Reading an acidic helix: a nanobody against a MerR family regulator

One glutamate, where a helix of the target gives way to a loop, draws four side chains of this nanobody at once. Around it lie more acidic residues and a strip of greasy ones, so a binder here has two kinds of surface to satisfy. The target is a MerR family transcriptional regulator from an unclassified Phenylobacterium; proteins of this family bind DNA.

Target sequence: MSASPEFSLTQLSRTYGVTPRAIRHYDDVGLIKPHRNRANRRRLDLAERDRLLFILRLREAGLGLGEISRIVAVGRRHGPSEQLARACDALSDRIVDLECALPPKPASVEAAVSVLKALETEMAA
Starting nanobody: EVQLVESGGGLVQAGESLRLSCAASGSISRIYFMGWYRQPPGKQREGVAAISSSDHTWYAESVKGRFAISKANAKNTVYLQMNSLRPEDTAVYYCKVYDDRGGYWGQGTQVTVSS

The two are predicted to dock like this:
Amino acid sequence: MSASPEFSLTQLSRTYGVTPRAIRHYDDVGLIKPHRNRANRRRLDLAERDRLLFILRLREAGLGLGEISRIVAVGRRHGPSEQLARACDALSDRIVDLECALPPKPASVEAAVSVLKALETEMAA
Amino acid sequence: EVQLVESGGGLVQAGESLRLSCAASGSISRIYFMGWYRQPPGKQREGVAAISSSDHTWYAESVKGRFAISKANAKNTVYLQMNSLRPEDTAVYYCKVYDDRGGYWGQGTQVTVSS
């Protein structure tokens, strides 16, 4: 008998630097779908943990939850390749806005470019 | 490596038009940002117009309604149509491109608008 990996909110918070409140909020707005264990505590399986990490990468690049929700919805309807392509387009749009902002925000541009490079590598694999 | 080739600069009179081109060539990956900047005499370089991979655009307030950015993806080329030119548009114009490896600048092309 094998055990499926499950992750508590405390565990995810400690490992990835996200607050349990933020994870609960992502659940409340439908971005992730934890299950409940016997103690009625939220648990993420491996697939939902990976979805959380994807959300956190886009948040790091400065995308808002509304934009992220639309990207995730594309993934549910059209699959992971289309989700990645839509995320890259959203990051491209954000880079335009940041590059041209007054005052300039070079660190924010670097963050968005870094996430975009990582997603393009995944898409090419 | 990526090479940017700018063209279309020159000397014109106020009220006239110019069209700038910037073609990216070499080992090009997917381009996420194409934009134009300018450096007026004695001033710092400033953004003029930019376009994303999904055709999202940005324009500096001073050029809105007069300048139009466009691209030809098949040619990895960005264009800047500059209409109703004014003496204060005089500057060296630079293109900038981001791909998945980083950002690249063109060499610049001089635009001079006489009154």

Residues are numbered sequentially along each chain, not by an antibody scheme. The glutamate is E99. In the starting model, the binder's F33, Y37, K96 and Y98 all contact it. R30 and Y32 reach E120 on another stretch of helix, while S52, S53, S54 and H56 line up along D89, S92, D93 and D97. Every structure and every effect on binding described here is computed, read from a structure prediction model's view of the interface; none is measured. Each round tests mutations on the parent sequence, meaning the best design so far.

1. Q: Y32, in CDR1, packs on the target's L116 and E120, and its backbone hydrogen-bonds to S92. What does Y32F do, removing only the hydroxyl?
A: The prediction hardly moves, and the parent sequence stays. F32 keeps the backbone bond and packs on I95, V113 and L116, leaving E120. Perhaps greasy contact makes up for the lost polar group.

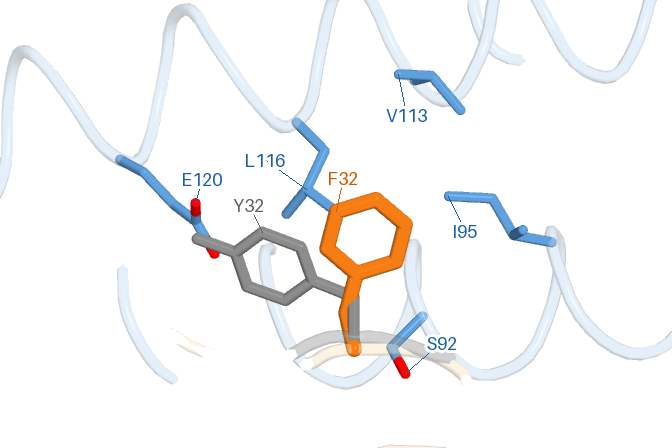
Y32F, drawn with the old side chain in gray, the new one in orange and target residues S92, I95, V113, L116 and E120 in blue. In every panel, a dashed line is a polar contact in that particular model; the text goes by what most predictions agree on, which may be fewer bonds.

2. Q: F33 in CDR1 packs on I95, V96 and E99; H56 in CDR2 packs on D93 and V96 and hydrogen-bonds to D97. Can methionine replace both, as F33M with H56M?
A: In silico the pair roughly matches the parent sequence, which is kept. The binder shifts: M33 packs on S92, I95 and L116, M56 on A85, and R30 loses its salt bridge with E120. Flexible, greasy methionines may suit the shifted pose, but the two effects cannot be separated.

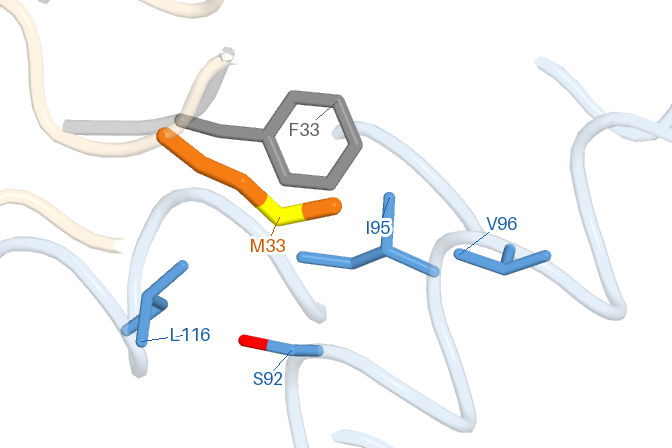
F33M, with target residues S92, I95, V96 and L116.

3. Q: H56 is back, beside D93, V96 and D97. How does the shorter, polar side chain of H56N fare?
A: The modelled interface deteriorates, so the mutation is dropped. The model does not place N56 with confidence, so no new contacts can be read. Asparagine may be too small to replace the histidine ring.

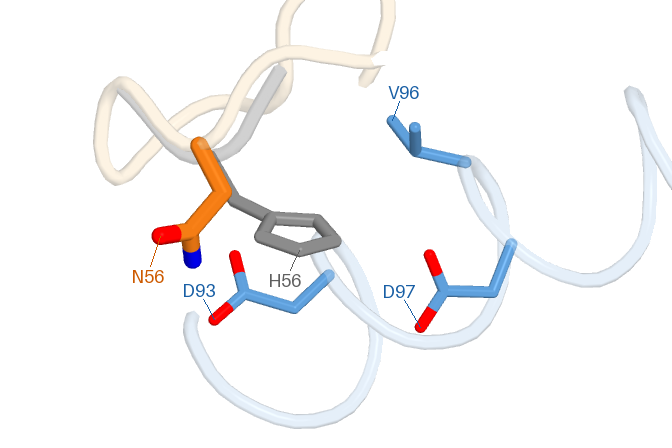
H56N, with target residues D93, V96 and D97.

4. Q: F33N puts a small polar group where a ring packs on I95, V96 and E99, and G102Y adds a ring in CDR3 where glycine makes no steady contact. What does the pair do?
A: Predicted binding is much weaker, and the parent sequence stands. Neither new side chain is placed reliably. Losing a greasy ring beside I95 and V96 is a plausible cost, though G102Y may share the blame.

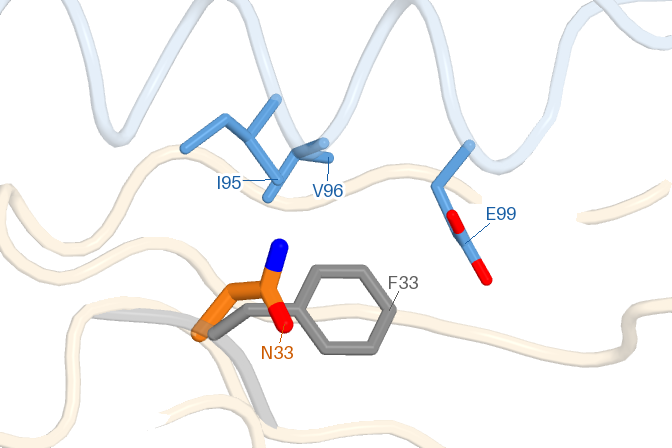
F33N, with target residues I95, V96 and E99.

5. Q: R30, in CDR1, forms a salt bridge with E120. Does R30H, with a shorter side chain, serve as well?
A: It underperforms the parent sequence in silico and is not carried forward. H30 only grazes E120, and the backbone bonds from Y32 and S53 to S92 disappear, as does K96's packing on E99. The shorter reach probably matters.

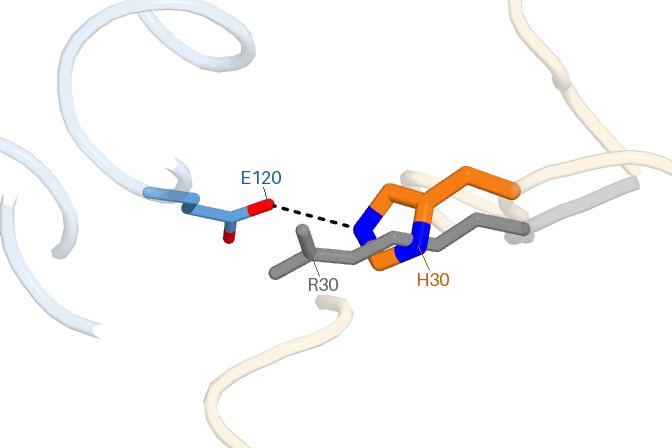
R30H, with target residue E120.

6. Q: S53 in CDR2 hydrogen-bonds to D89 and S92, through its backbone as well in the case of S92. D100 in CDR3 makes only slight contact with K117. What follows from S53P together with D100T?
A: The predicted effect is positive, and both mutations enter the parent sequence. P53 packs on S92 and T100 on E120, even though several contacts vanish, among them the hydrogen bonds of S53. Removing a negative charge near acidic E120 may help, but the pair was tested only together.

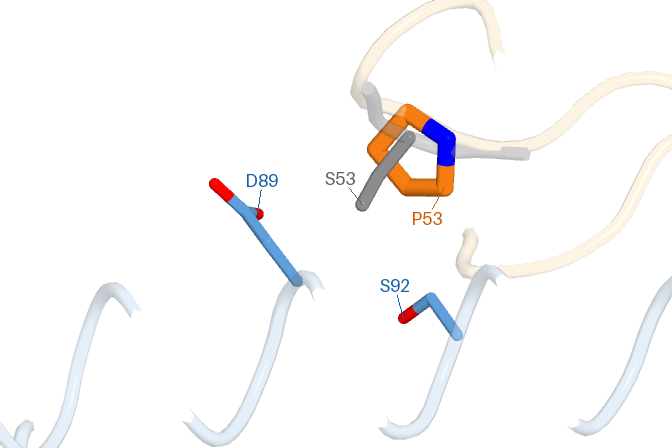
S53P, with target residues D89 and S92.

7. Q: S52 in CDR2 packs on S92 and D93 and hydrogen-bonds to D93; its neighbour I51 just brushes V96. What happens with S52G and I51V?
A: The calculation strongly disfavors the pair, and the parent sequence is unchanged. G52 barely meets V96 and leaves S92 and D93, while V51 touches the target no more than I51 did. Glycine has no side chain to offer D93, a likely part of the loss, though the pairing leaves some doubt.

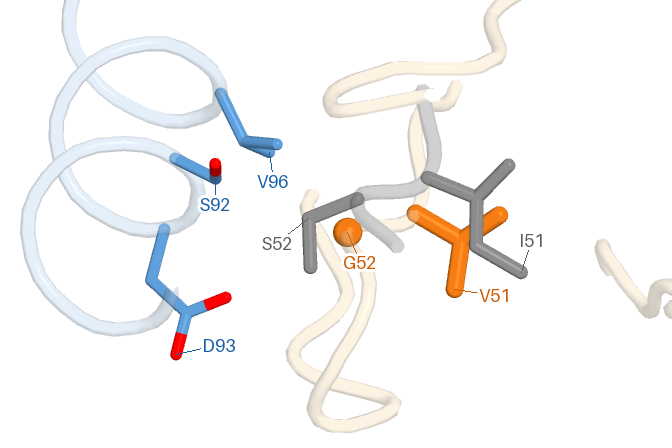
S52G and I51V, with target residues S92, D93 and V96.

8. Q: Acidic neighbours might welcome a positive charge. How does S52R do, alongside T100A, which trims the residue packing on E120?
A: Much worse than the parent sequence, by the model's reckoning, so neither is kept. R52 does form a salt bridge with D89, but the hydrogen bond to D93 goes, the binder shifts, and F33 leaves E99. The bulk of arginine may disturb the fit; the share due to T100A is unknown.

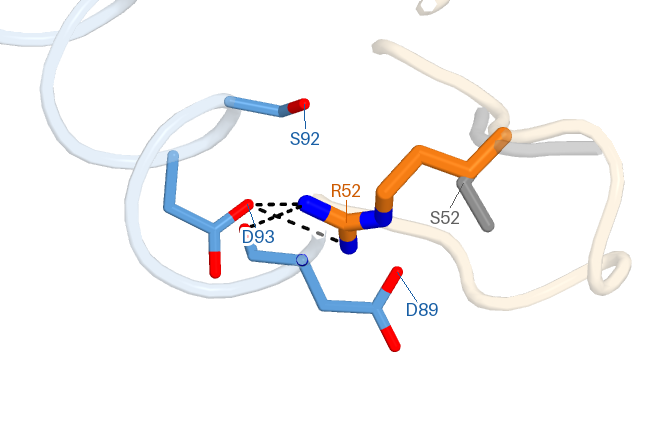
S52R, with target residues D89, S92 and D93.

9. Q: R30 still pairs with E120, and W58 in CDR2 packs on C100. What do R30Q and W58L do together?
A: The modelled interface deteriorates sharply, and both are set aside. Q30 finds no steady partner, while L58 packs on S92 and D93 and P53 loses S92. Losing both a charge and a large ring is a reasonable suspect, but the round cannot say which counts more.

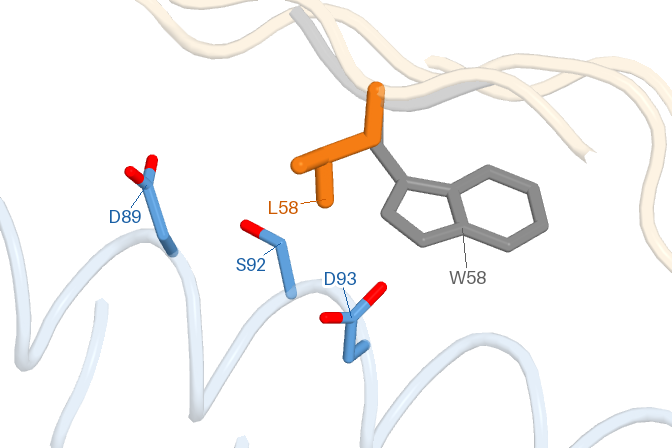
W58L, with target residues D89, S92 and D93.

10. Q: In the current parent sequence, Y32 packs on I95, V113 and L116. Can Y32Q replace that ring with a polar chain?
A: Predicted binding is far weaker, and Y32 remains. Q32 gains hydrogen bonds to S92 and E120 but leaves I95 and V113. New polar contacts apparently do not repay the loss of an aromatic ring on a greasy patch.

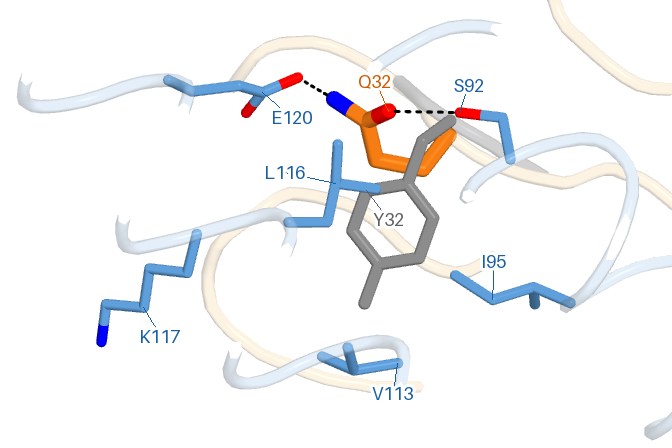
Y32Q, with target residues S92, I95, V113, L116, K117 and E120.

11. Q: T100, in CDR3, packs on E120. Does the much larger T100W change the picture?
A: Barely: the calculation finds it level with the parent sequence, which is kept. W100 packs on K117 and hydrogen-bonds to it through its backbone, giving up E120. One modest contact seems to be traded for another.

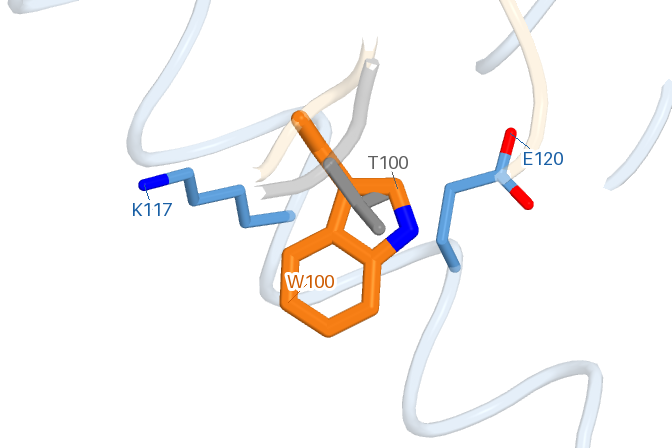
T100W, with target residues K117 and E120.

12. Q: R30 packs on E120 and forms a salt bridge with it. What if R30L removes the charge altogether?
A: R30L outperforms the parent sequence in silico and is carried forward. L30 still packs on E120, though the salt bridge is gone, as are the bonds from Y37 and K96 to E99. Retained packing may help explain why leucine fares better than histidine did, but the contacts do not show why it beats arginine.

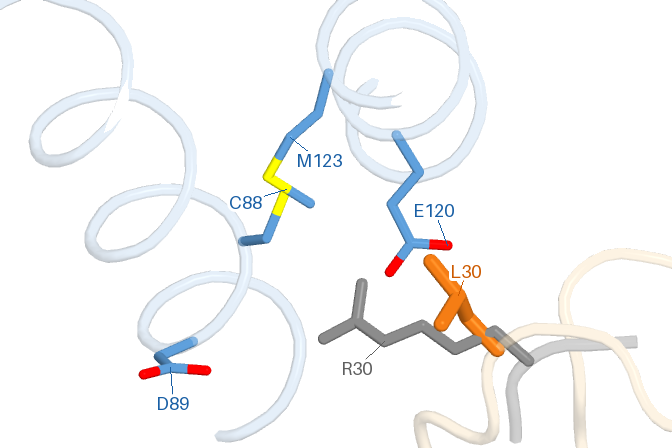
R30L, with target residues C88, D89, E120 and M123.

13. Q: H56 now packs on D93, V96 and D97 and hydrogen-bonds to D97. Is H56Q, longer than asparagine, a fair substitute?
A: The mutation is heavily disfavored by the calculation, and H56 stays. Q56 has no dependable position in the model. As with asparagine, a polar chain without a ring seems a poor replacement.

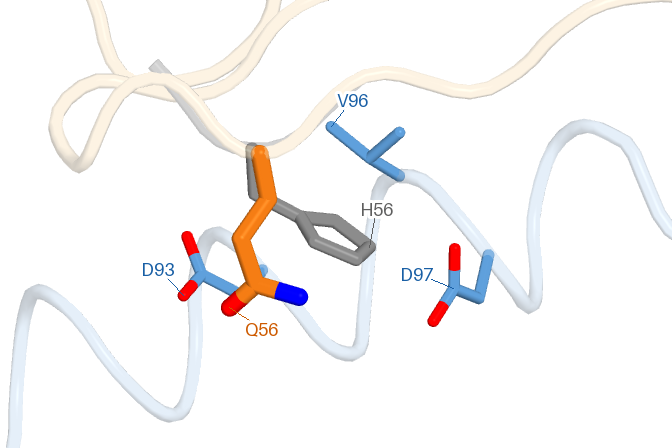
H56Q, with target residues D93, V96 and D97.

14. Q: T100 packs on E120. Could T100Q, longer and still uncharged, do more?
A: The predicted effect is negative, so threonine is retained. Q100 hydrogen-bonds to T121, and Y37 and K96 regain their bonds to E99, while F33 loses C100. These contacts look no poorer overall, so they do not explain the result.

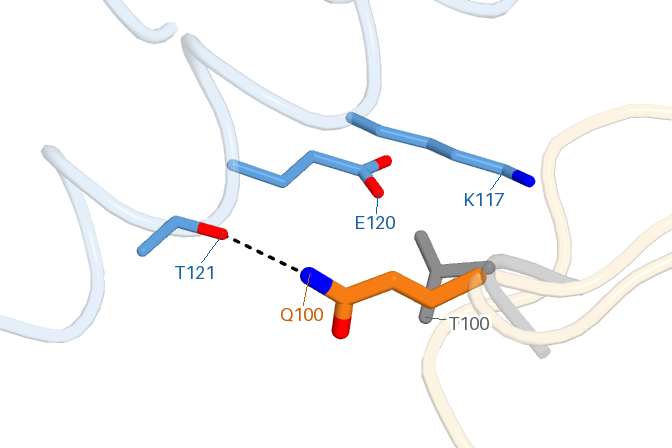
T100Q, with target residues K117, E120 and T121.

15. Q: Y32 sits on I95, V113 and L116. Is greasiness enough there, as Y32L would test?
A: Not according to the model, which predicts much weaker binding; the parent sequence holds. L32 packs only on L116, although Y37 and K96 regain their bonds to E99. A branched chain probably covers less of the patch than a flat ring.

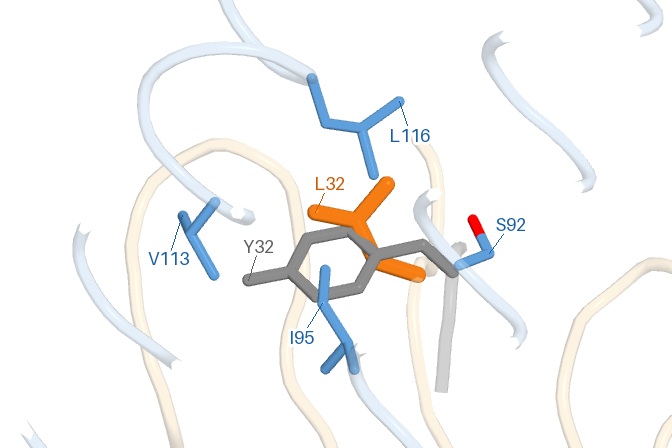
Y32L, with target residues S92, I95, V113 and L116.

16. Q: H56 faces D93 and D97. Would the full positive charge of H56R be an advantage?
A: It ranks below the parent sequence and is dropped. R56 packs on A85 and forms a salt bridge with D89, but the binder sits differently and the contacts of H56 are lost. Charge attraction alone seems not to compensate.

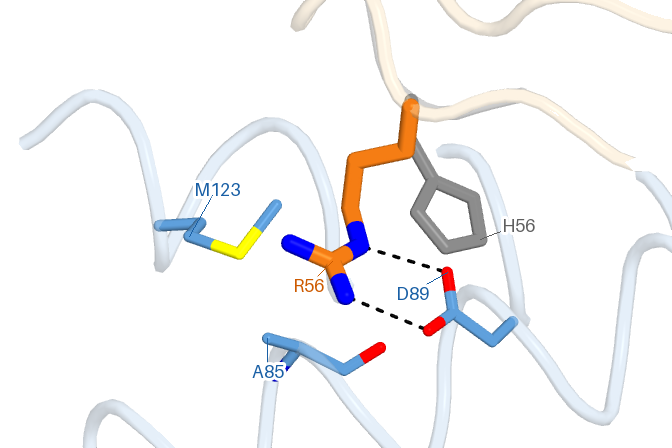
H56R, with target residues A85, D89 and M123.

17. Q: Y98, in CDR3, packs on E99 and hydrogen-bonds to it. What does the larger ring of Y98W bring?
A: A steep predicted loss, and tyrosine stays. W98 keeps both contacts with E99 and adds V109 and V113, while Y32 moves off I95 and V113 towards E120. The contact list does not account for the drop; the extra bulk may crowd its neighbours.

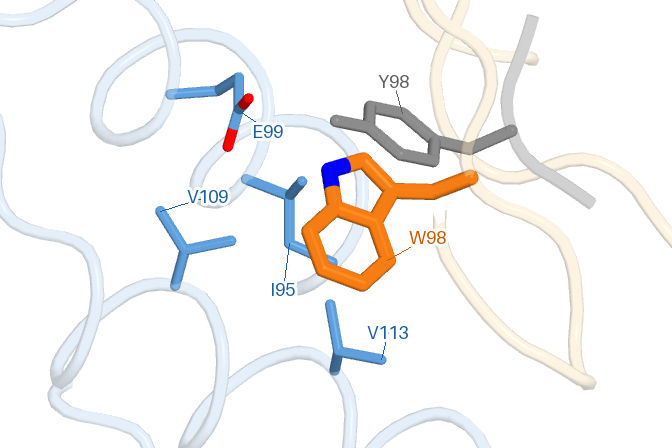
Y98W, with target residues I95, E99, V109 and V113.

18. Q: A50, in CDR2, only brushes V96 and C100. Does the longer, greasy side chain of A50L make use of that space?
A: The modelled interface improves, and A50L joins the parent sequence. L50 packs on V96 and E99, and Y32 now bonds to S92 through its backbone and to E120, while leaving I95 and V113. A larger greasy group beside V96 is a plausible source of the gain.

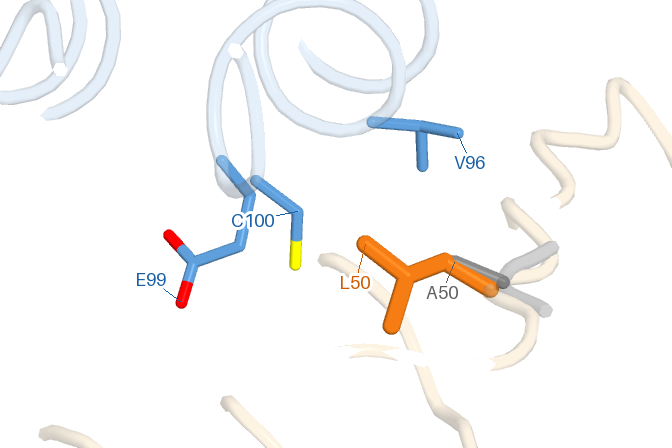
A50L, with target residues V96, E99 and C100.

The best design overall is therefore the one from this last round. It carries R30L, A50L, S53P and D100T, and its predicted binding is far stronger than that of the start.

Final nanobody: EVQLVESGGGLVQAGESLRLSCAASGSISLIYFMGWYRQPPGKQREGVALISPSDHTWYAESVKGRFAISKANAKNTVYLQMNSLRPEDTAVYYCKVYDTRGGYWGQGTQVTVSS

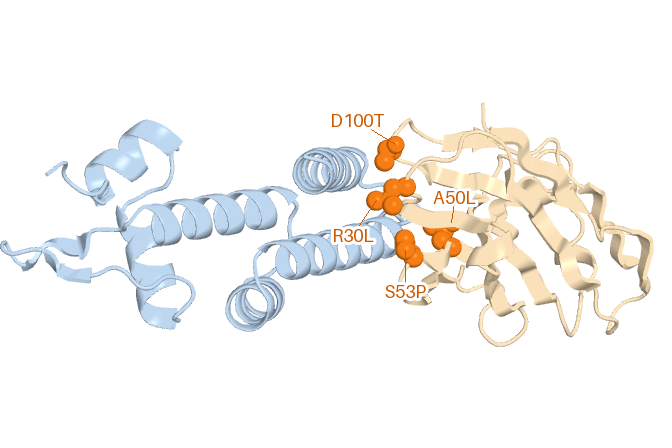
The whole final complex, with the target in pale blue, the binder in pale orange and the side chains that differ from the start as orange spheres.

What does this target want from a binder? The predictions favor an aromatic ring at position 32, where phenylalanine matches tyrosine but glutamine and leucine fall far behind. Position 33 also appears to want a bulky greasy group by I95 and V96: methionine is tolerated and asparagine is not, though both were tested in pairs. Beside V96, leucine at 50 is favored over alanine.

Along the acidic face, histidine at 56 is the safest choice. Asparagine, glutamine and arginine all lose ground, and methionine holds level only alongside F33M. Serine at 52, which bonds to D93, looks worth keeping, since glycine and arginine both coincide with large losses, again in pairs. Tyrosine at 98 is preferred to tryptophan, and tryptophan at 58 is better left alone, with some doubt because its one replacement came with R30Q.

Towards E120, leucine at 30 is favored over arginine, and histidine trails. At 100, threonine does well and tryptophan equally so, while glutamine is worse. Proline at 53 arrived with that threonine, so its own value is unproven. K96 and Y37 both bond to E99 in the final model, but neither was varied.

The broader lesson is to avoid assuming that an acidic surface simply wants more positive charge. Here new salt bridges to D89 accompany weaker predictions, and losing one to E120 accompanies a better one. The predictions favor rings and greasy side chains that fit the strip, with a few well-placed polar groups beside them.